The binder covered a patch on the guanine nucleotide exchange factor MSS4 homolog from Hymenoptera, where a short helix leads through a loop into neighbouring strands. This surface mixes aromatic and aliphatic side chains with polar and charged ones.

Target sequence: MSTNIIELKKDTEGKNKDKIYCSFCPSKMLNAGAARLINMDFALPYIHSKAEDKANQSETISAYWLIEDMYTFENIGVSHTVGNVKYLACADCERGPVGWHDLSTKKSYVASCRVKYE

Starting antibody Fv: VH: QVQLVQSGAEVKKPGASVKVSCKASGYDFEQNEVNWVRQAPGQGLEWMGWILSALESTNYAQKVQGRVTMTADTSTSTAYMDLRSLRSDDTAVYYCARKIVFTKSKKMDVWGQGTTVTVSS VL: DIVMTQTPLSLSVTPGQPASISCKSSQSLLNSNGDTLLYWYLQKPGQPPQLLIYKASNRFSGVPDRFSGSGSGTDFTLKISRVEAEDVGIYYCMQLVQEPYTFGQGTKVEIK

In silico complex, binder last:
Amino acid sequence: MSTNIIELKKDTEGKNKDKIYCSFCPSKMLNAGAARLINMDFALPYIHSKAEDKANQSETISAYWLIEDMYTFENIGVSHTVGNVKYLACADCERGPVGWHDLSTKKSYVASCRVKYE
Amino acid sequence: QVQLVQSGAEVKKPGASVKVSCKASGYDFEQNEVNWVRQAPGQGLEWMGWILSALESTNYAQKVQGRVTMTADTSTSTAYMDLRSLRSDDTAVYYCARKIVFTKSKKMDVWGQGTTVTVSS
Amino acid sequence: DIVMTQTPLSLSVTPGQPASISCKSSQSLLNSNGDTLLYWYLQKPGQPPQLLIYKASNRFSGVPDRFSGSGSGTDFTLKISRVEAEDVGIYYCMQLVQEPYTFGQGTKVEIK
Repeated sequence: MSTNIIELKKDTEGKNKDKIYCSFCPSKMLNAGAARLINMDFALPYIHSKAEDKANQSETISAYWLIEDMYTFENIGVSHTVGNVKYLACADCERGPVGWHDLSTKKSYVASCRVKYE
Repeated sequence: QVQLVQSGAEVKKPGASVKVSCKASGYDFEQNEVNWVRQAPGQGLEWMGWILSALESTNYAQKVQGRVTMTADTSTSTAYMDLRSLRSDDTAVYYCARKIVFTKSKKMDVWGQGTTVTVSS
Repeated sequence: DIVMTQTPLSLSVTPGQPASISCKSSQSLLNSNGDTLLYWYLQKPGQPPQLLIYKASNRFSGVPDRFSGSGSGTDFTLKISRVEAEDVGIYYCMQLVQEPYTFGQGTKVEIK
């Protein structure tokens, strides 16, 4: 999703206007207003199932929904650790990474281009 | 079938330590909290803390902070609660309980059978 | 800490009659997602607590429909429409809004 399109997905406080869902199944991850859009560069591996053990190439994504408290998620799964982060995936279908969790700050980031809006 | 099975009763002297185990089965152990709750004889329920293996995170009730350590072994799906410097008012039944987290069905739904810890001189 | 206050602390009920237990919290149990994180448990003699009601009004799996929960904000009620002998024990309300997670003092229900 281009930067211009993602700007249309935030409200006047910079929070998500729409509910945020898994791109592959009906799982709702976040209610409207639960996350704040930030611009930052972070590389995520390409989407794969949690069960695949593959040396995936990564892409740099520059717009993330910030979640201050992981307990805000309606539905989210945590995968394996890479350095100081854990990747996030859909808890229902196990596809991801849809984002990452920083073990130092305890903040979570959902890639704006890897989810559906409703 | 979701189950939590705890280790057996313990009798300890003041100043000793106790380590209670809680073996989980039937669910994704590391993505849900294991909470520890105790109940002194004839008293209500007191939350002690939780461990969440997926985030390598613990949180302890302030009353037991500094005396408790909660750990987990994900390879055996077993949580442990180690309470040190025991006092007579630590005499209680100790329960582990699963709290479902990161889903809309947040609840503390499955409890172990309880482990009686008696601290007496 | 959120203080949970139950009334009554003891209740003696004729079989087949209704029972009602109140739980009041010292602050709202509504979280940022619009969920009311209030729970009801029954502890039968010699057993661990068992979940009856989650998120104020939802019956847990296997719980008979004679149990119902209601309330919002700080005031909550558990109702048993027709008390049976198997309903004897201590009932606790509990909150999961913030740590430390806290319980009411308990309401002992017995058959007279």

HC and LC mark the binder's heavy and light chains, each numbered sequentially rather than by an antibody scheme. All structures, and every gain, loss or tie in binding, were computed rather than measured. Each design was compared with its parent, the best design up to that point.

## Design 1: HC T103V, LC Q98K

HC T103V in CDR-H3 and LC Q98K in CDR-L3 rendered the binder stickier toward the target in the prediction. The starting Fv had no reliable placement, whereas this one settled onto the surface. HC V103 only grazed target F73, E74 and N75, and LC K98 made no lasting contact, so neither clearly explained the gain. Both swaps were carried forward.

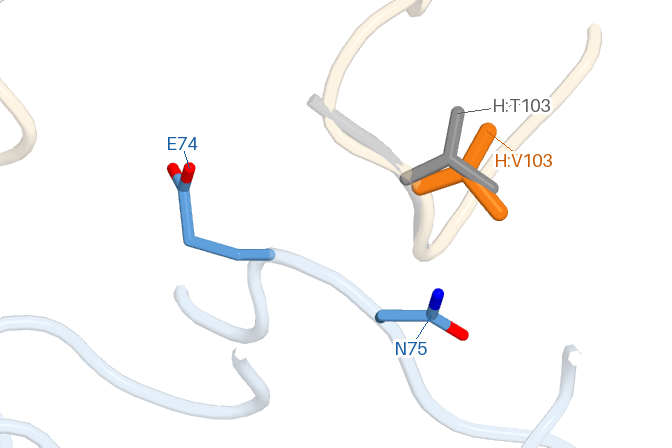
HC T103V, with the old side chain in gray, the new one in orange, and target E74 and N75 in blue. Only one of the repeated predictions is pictured each time, with dashes for its possible hydrogen bonds; the text follows the consensus of the predictions, so the two can differ.

## Design 2: HC Q31N, V103T

With HC Q31N and V103T in place, predicted binding was weaker than for the parent. In CDR-H1, Q31 had rested against target V78 and hydrogen-bonded to its backbone; the variant could not be placed reliably. The shorter asparagine may not reach that backbone, but its effect could not be separated from the reversion at HC 103. The parent stayed.

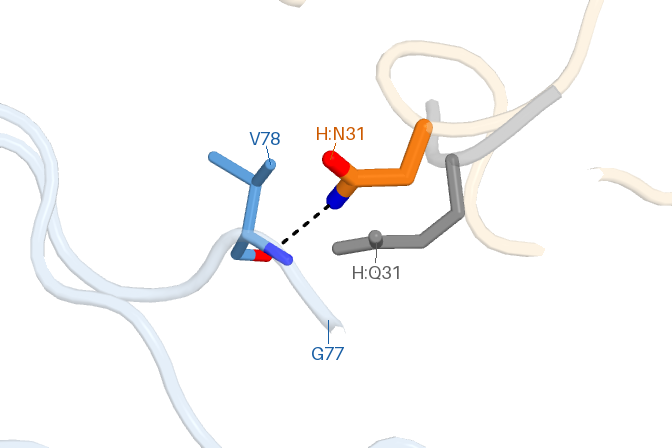
HC Q31N beside target G77 and V78.

## Design 3: HC E33R, L55Y, S57N, F102L

The computed affinity of the HC E33R, L55Y, S57N and F102L variant probably sank far below the parent's. No dependable binding mode remained. In the parent, HC E33 had hydrogen-bonded to target Y71, HC L55 had nestled against target M70, V78 and H101, and HC F102 had covered target M70, Y71 and I76. HC S57 had only brushed target K106. Reversing a charge while reshaping the hydrophobic contacts plausibly spoiled the fit, though no single swap could be blamed. None was kept.

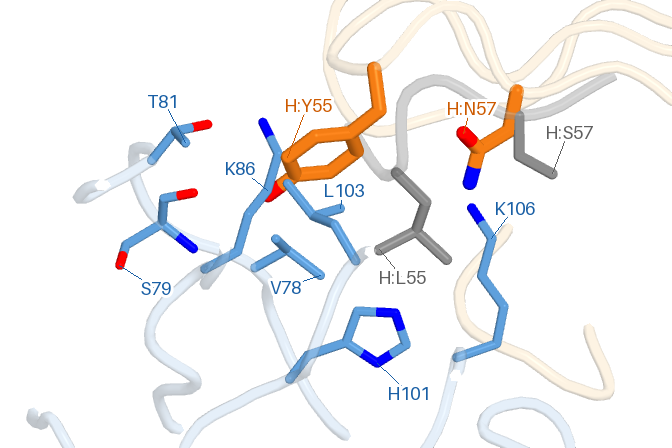
HC L55Y and S57N laid onto the parent's pose, near target V78, T81, K86, H101 and K106.

## Design 4: HC S57E, K99R, K107Y, LC V97L

With HC S57E, K99R and K107Y plus LC V97L, the modelled binder held the target far more firmly. Where serine had hardly reached target K106, HC E57 in CDR-H2 lay against it and formed a salt bridge. HC R99 skimmed target Y71 as the lysine had, and HC 107 and LC 97 stayed out of steady contact.

Elsewhere, HC L52 gained contact with target Y71 and HC F102 with target V78, while HC K104 lost its salt bridge to target E74. The new charge pair was a plausible contributor, but was not tested alone. This design became the parent.

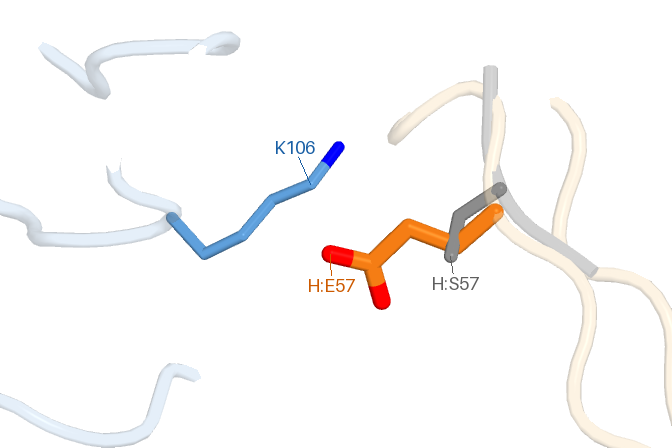
HC S57E beside target K106.

## Design 5: LC E99G

Introducing LC E99G gave tighter predicted binding. Neither glutamate nor glycine at this CDR-L3 position steadily touched the target, so the contacts offered no explanation. Removing a charge or freeing the backbone may have helped indirectly. The swap was kept.

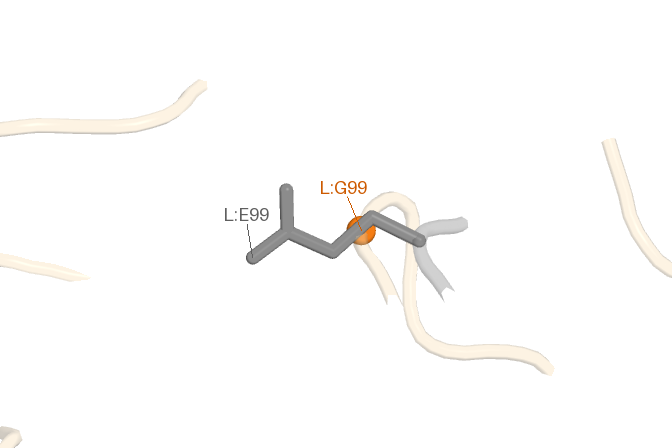
LC E99G, with no target residue close enough to draw.

## Design 6: HC E56N, E57Y

HC E56N and E57Y left the modelled binder far less sticky toward the target. HC E56 had formed a salt bridge with target K86 and a hydrogen bond with target T81; asparagine kept neither. HC Y57 hydrogen-bonded to target H101 and still leaned on target K106, but could not pair with its charge. Nearby contacts shifted too, with HC A54 letting go of target V78 and K86, and HC W50 replacing HC L52 against target Y71. The new contacts apparently could not make up for removing the acids facing the target's lysines. The parent was retained.

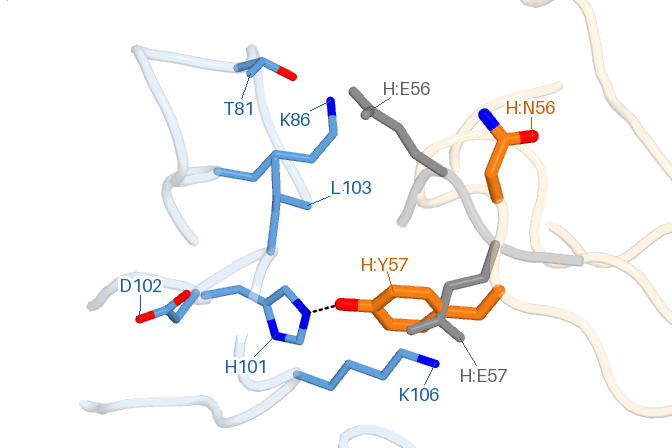
HC E56N and E57Y near target T81, K86, H101 and K106.

## Design 7: LC L96G

With LC L96G in place, computed binding was far weaker than for the parent. Neither residue had a stable contact with the target to account for this. The leucine may support the binding loops from within the Fv, which glycine, lacking a side chain, could not do. The swap was dropped.

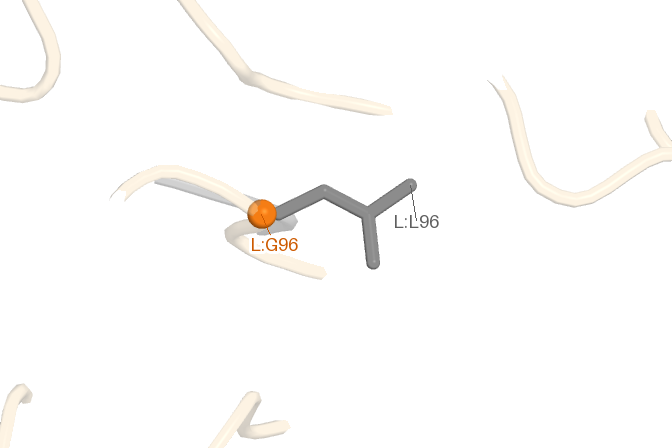
LC L96G, with no target residue within drawing range.

## Design 8: HC S105D

The HC S105D variant's predicted affinity probably stayed level with the parent's. Neither serine nor aspartate at this CDR-H3 position engaged the target steadily, consistent with a site that tolerates an added charge. The parent stayed.

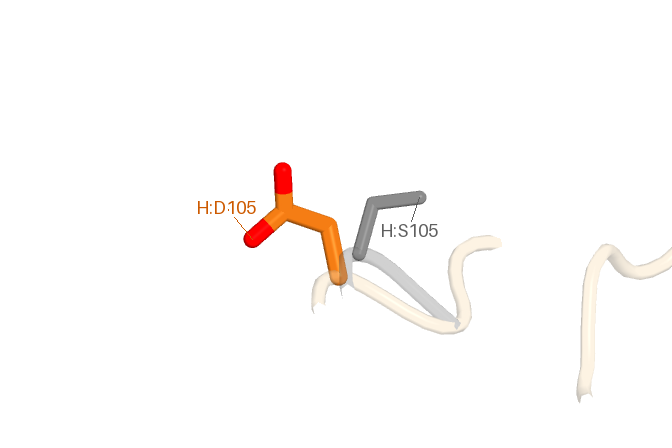
HC S105D, with no target residue near enough to show.

## Design 9: HC D28N, I100Q, LC N31D

With HC D28N, HC I100Q and LC N31D, the binder was predicted to hold the target more firmly. These positions, in CDR-H1, CDR-H3 and CDR-L1 respectively, made no persistent target contact before or after. Changes in loop conformation or charge distribution were possible causes, but the contacts did not settle the matter. All three swaps went into the new parent.

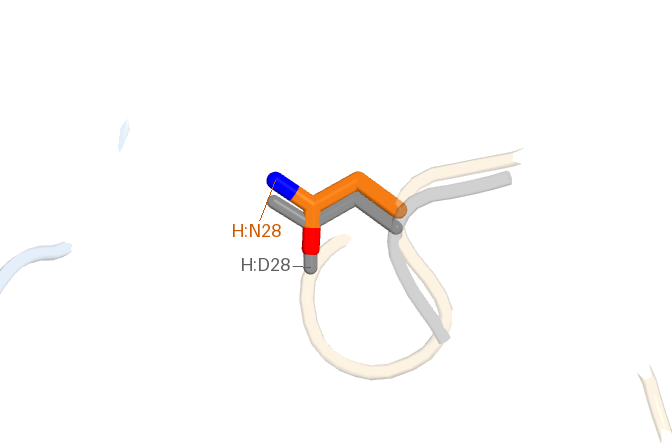
HC D28N, with no target residue close enough to draw.

## Design 10: HC E33V, L55F, V103E, LC N33L

Introducing HC E33V, L55F and V103E with LC N33L gave much looser predicted binding. The Fv no longer took up a trustworthy position. Valine and leucine side chains could not reproduce the hydrogen bonds from HC E33 to target Y71, or from LC N33 to target N31 and the target T72 backbone. HC F55 may have crowded the leucine's site by target M70, V78 and H101, and HC E103 put an acid where valine had grazed target E74. These possible costs could not be separated, and the design was set aside.

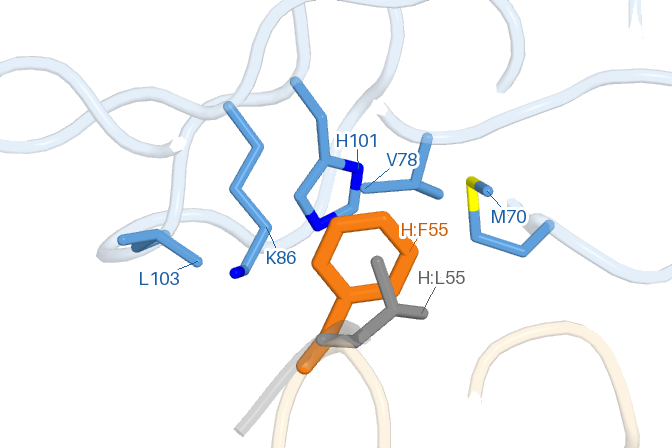
HC L55F among target M70, V78, K86, H101 and L103.

## Design 11: HC N28D, V103T, K106L, Y107G

In the model, HC N28D, V103T, K106L and Y107G rendered the binder much less sticky. The binder's K106 had hydrogen-bonded to the backbone of target Y71 and F73, whereas leucine made no steady contact. HC T103 settled against target N75, and HC 28 and 107 remained unengaged. Target Y71 lost its packing with HC L52 and F102, though HC R99 moved in. Losing the lysine's amine was a likely cost, and glycine may have loosened CDR-H3, but neither was isolated. The parent stood.

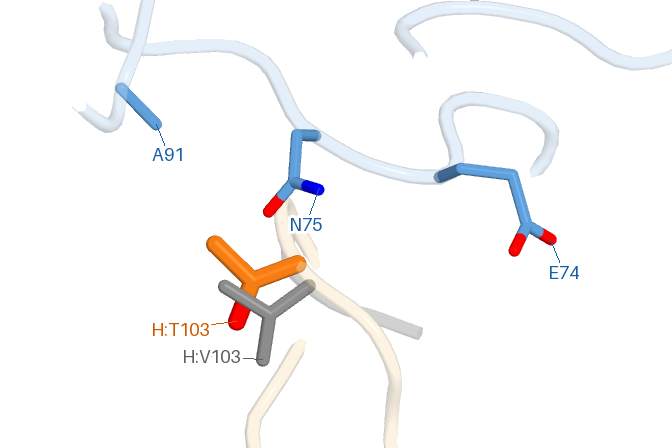
HC V103T near target E74, N75 and A91.

## Design 12: HC L52D, L55F, F102L

With HC L52D, L55F and F102L in place, expected binding was far weaker than for the parent. No convincing complex emerged. Between them, the original residues had covered target M70, Y71, I76, V78 and H101. Adding a charge while enlarging one side chain and shrinking another probably disrupted the match to this largely hydrophobic patch. None of the swaps was kept.

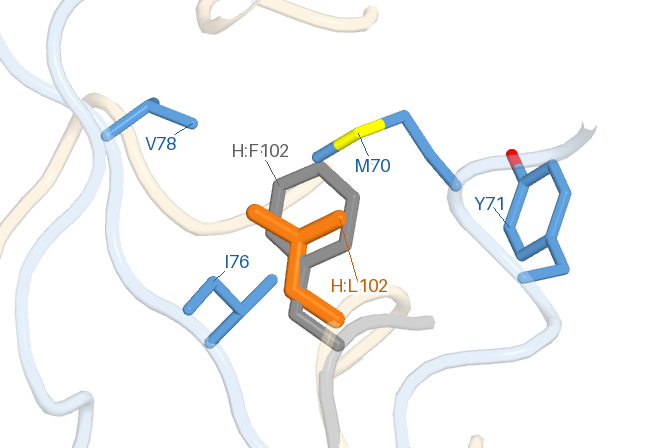
HC F102L with target M70, Y71, I76 and V78.

## Design 13: HC L52D

With HC L52D alone, modelled affinity probably fell far below the parent's. The CDR-H2 leucine had lain against target Y71, but aspartate made no lasting contact. HC E33 and F102 also lost their packing against that tyrosine, and a new hydrogen bond from the HC L55 backbone to target K106 did not compensate. This suggested that the ring needed a nonpolar neighbour here. The swap could have sufficed for the loss in design 12, although that did not clear the other two. It was rejected.

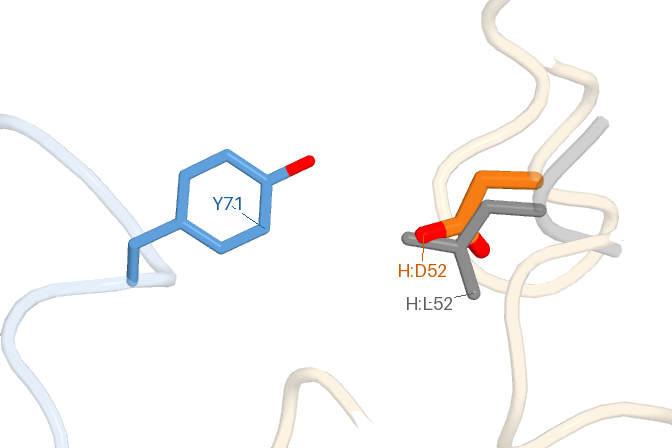
HC L52D beside target Y71.

## Design 14: HC R99L, K104P

With HC R99L and K104P, the modelled binder held the target less firmly. HC K104 had lain along target E74, their backbones joined by a hydrogen bond. Proline, which has no amide hydrogen and restricts loop shape, only brushed that residue. HC L99 lost the arginine's faint touch on target Y71, and HC L52, F102 and K106 also shed contacts. A distorted CDR-H3 seemed plausible, though either swap could have contributed. The parent stayed.

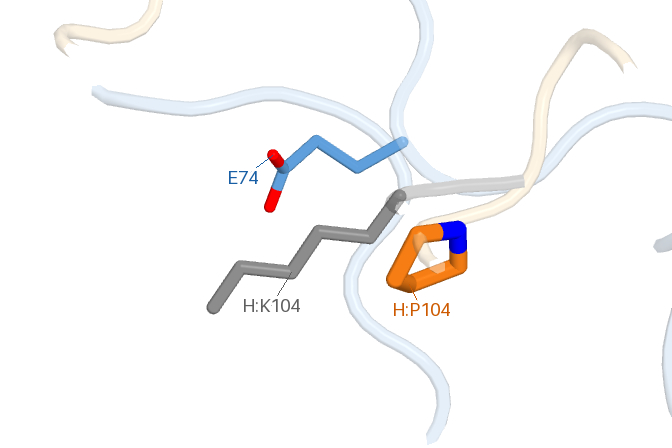
HC K104P beside target E74.

## Design 15: HC L55I

Introducing HC L55I left predicted binding about steady. Isoleucine kept the leucine's contacts with target M70 and H101 but not target V78, suggesting that a similarly sized aliphatic side chain was enough. The swap was not adopted.

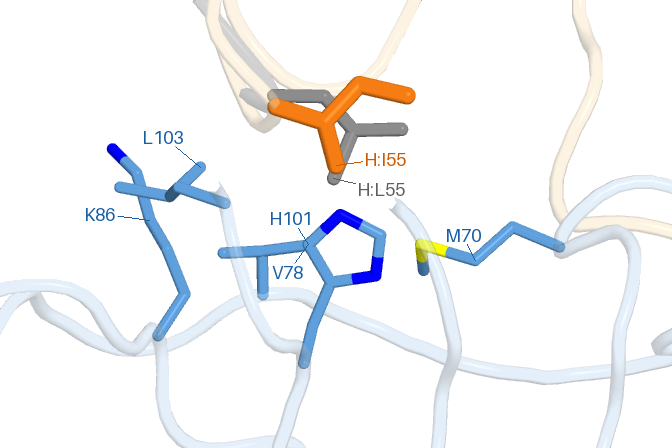
HC L55I among target M70, V78, K86, H101 and L103.

## Design 16: HC V103T

HC V103T alone made the modelled binder neither noticeably more nor less sticky. Valine had skimmed target E74, and threonine touched target F73 and E74 just as lightly. This pointed toward the accompanying swaps as the cause of the loss in design 11. It hinted at the same for the outcomes of designs 1 and 2, though their backgrounds differed. Valine was retained.

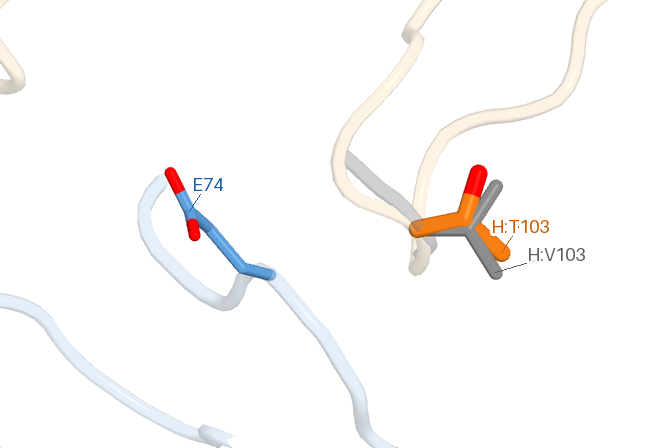
HC V103T beside target E74.

## The resulting binder

Design 9 was the best overall, with a confidently modelled interface and far stronger predicted binding than the start. It carried HC D28N, S57E, K99R, I100Q, T103V and K107Y, with LC N31D, V97L, Q98K and E99G.

Final sequence: VH: QVQLVQSGAEVKKPGASVKVSCKASGYNFEQNEVNWVRQAPGQGLEWMGWILSALEETNYAQKVQGRVTMTADTSTSTAYMDLRSLRSDDTAVYYCARRQVFVKSKYMDVWGQGTTVTVSS VL: DIVMTQTPLSLSVTPGQPASISCKSSQSLLDSNGDTLLYWYLQKPGQPPQLLIYKASNRFSGVPDRFSGSGSGTDFTLKISRVEAEDVGIYYCMQLLKGPYTFGQGTKVEIK

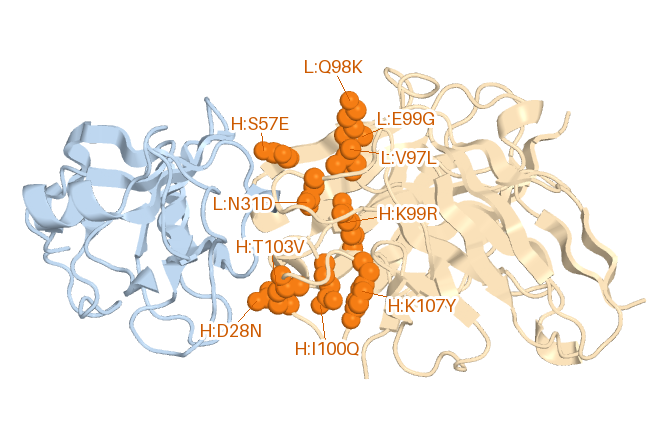
The whole final complex, with the target in pale blue, the binder in pale orange, and side chains that differ from the start as orange spheres.

The predictions favored nonpolar cover over target M70, Y71, I76 and V78, supplied by leucine at HC 52, leucine or isoleucine at HC 55, and HC A54, V101 and F102. Beside this core, they favored glutamates at HC 56 and 57 facing target K86 and K106, although only HC E56 retained its salt bridge in the final model. Hydrogen bonds came from the polar side chains of HC Q31, E33 and K106 and LC N33, and from the backbones of HC F102 and K104. Most of these preferences rested on contacts and grouped swaps.

There was room for threonine at HC 103 and aspartate at HC 105. The clearest things to avoid were aspartate at HC 52 and glycine at LC 96, even though the latter position made no steady target contact. Less directly, the predictions favored keeping aromatic bulk out of HC 55 and proline out of HC 104, and leaving the CDR-H2 acids opposite the target's lysines.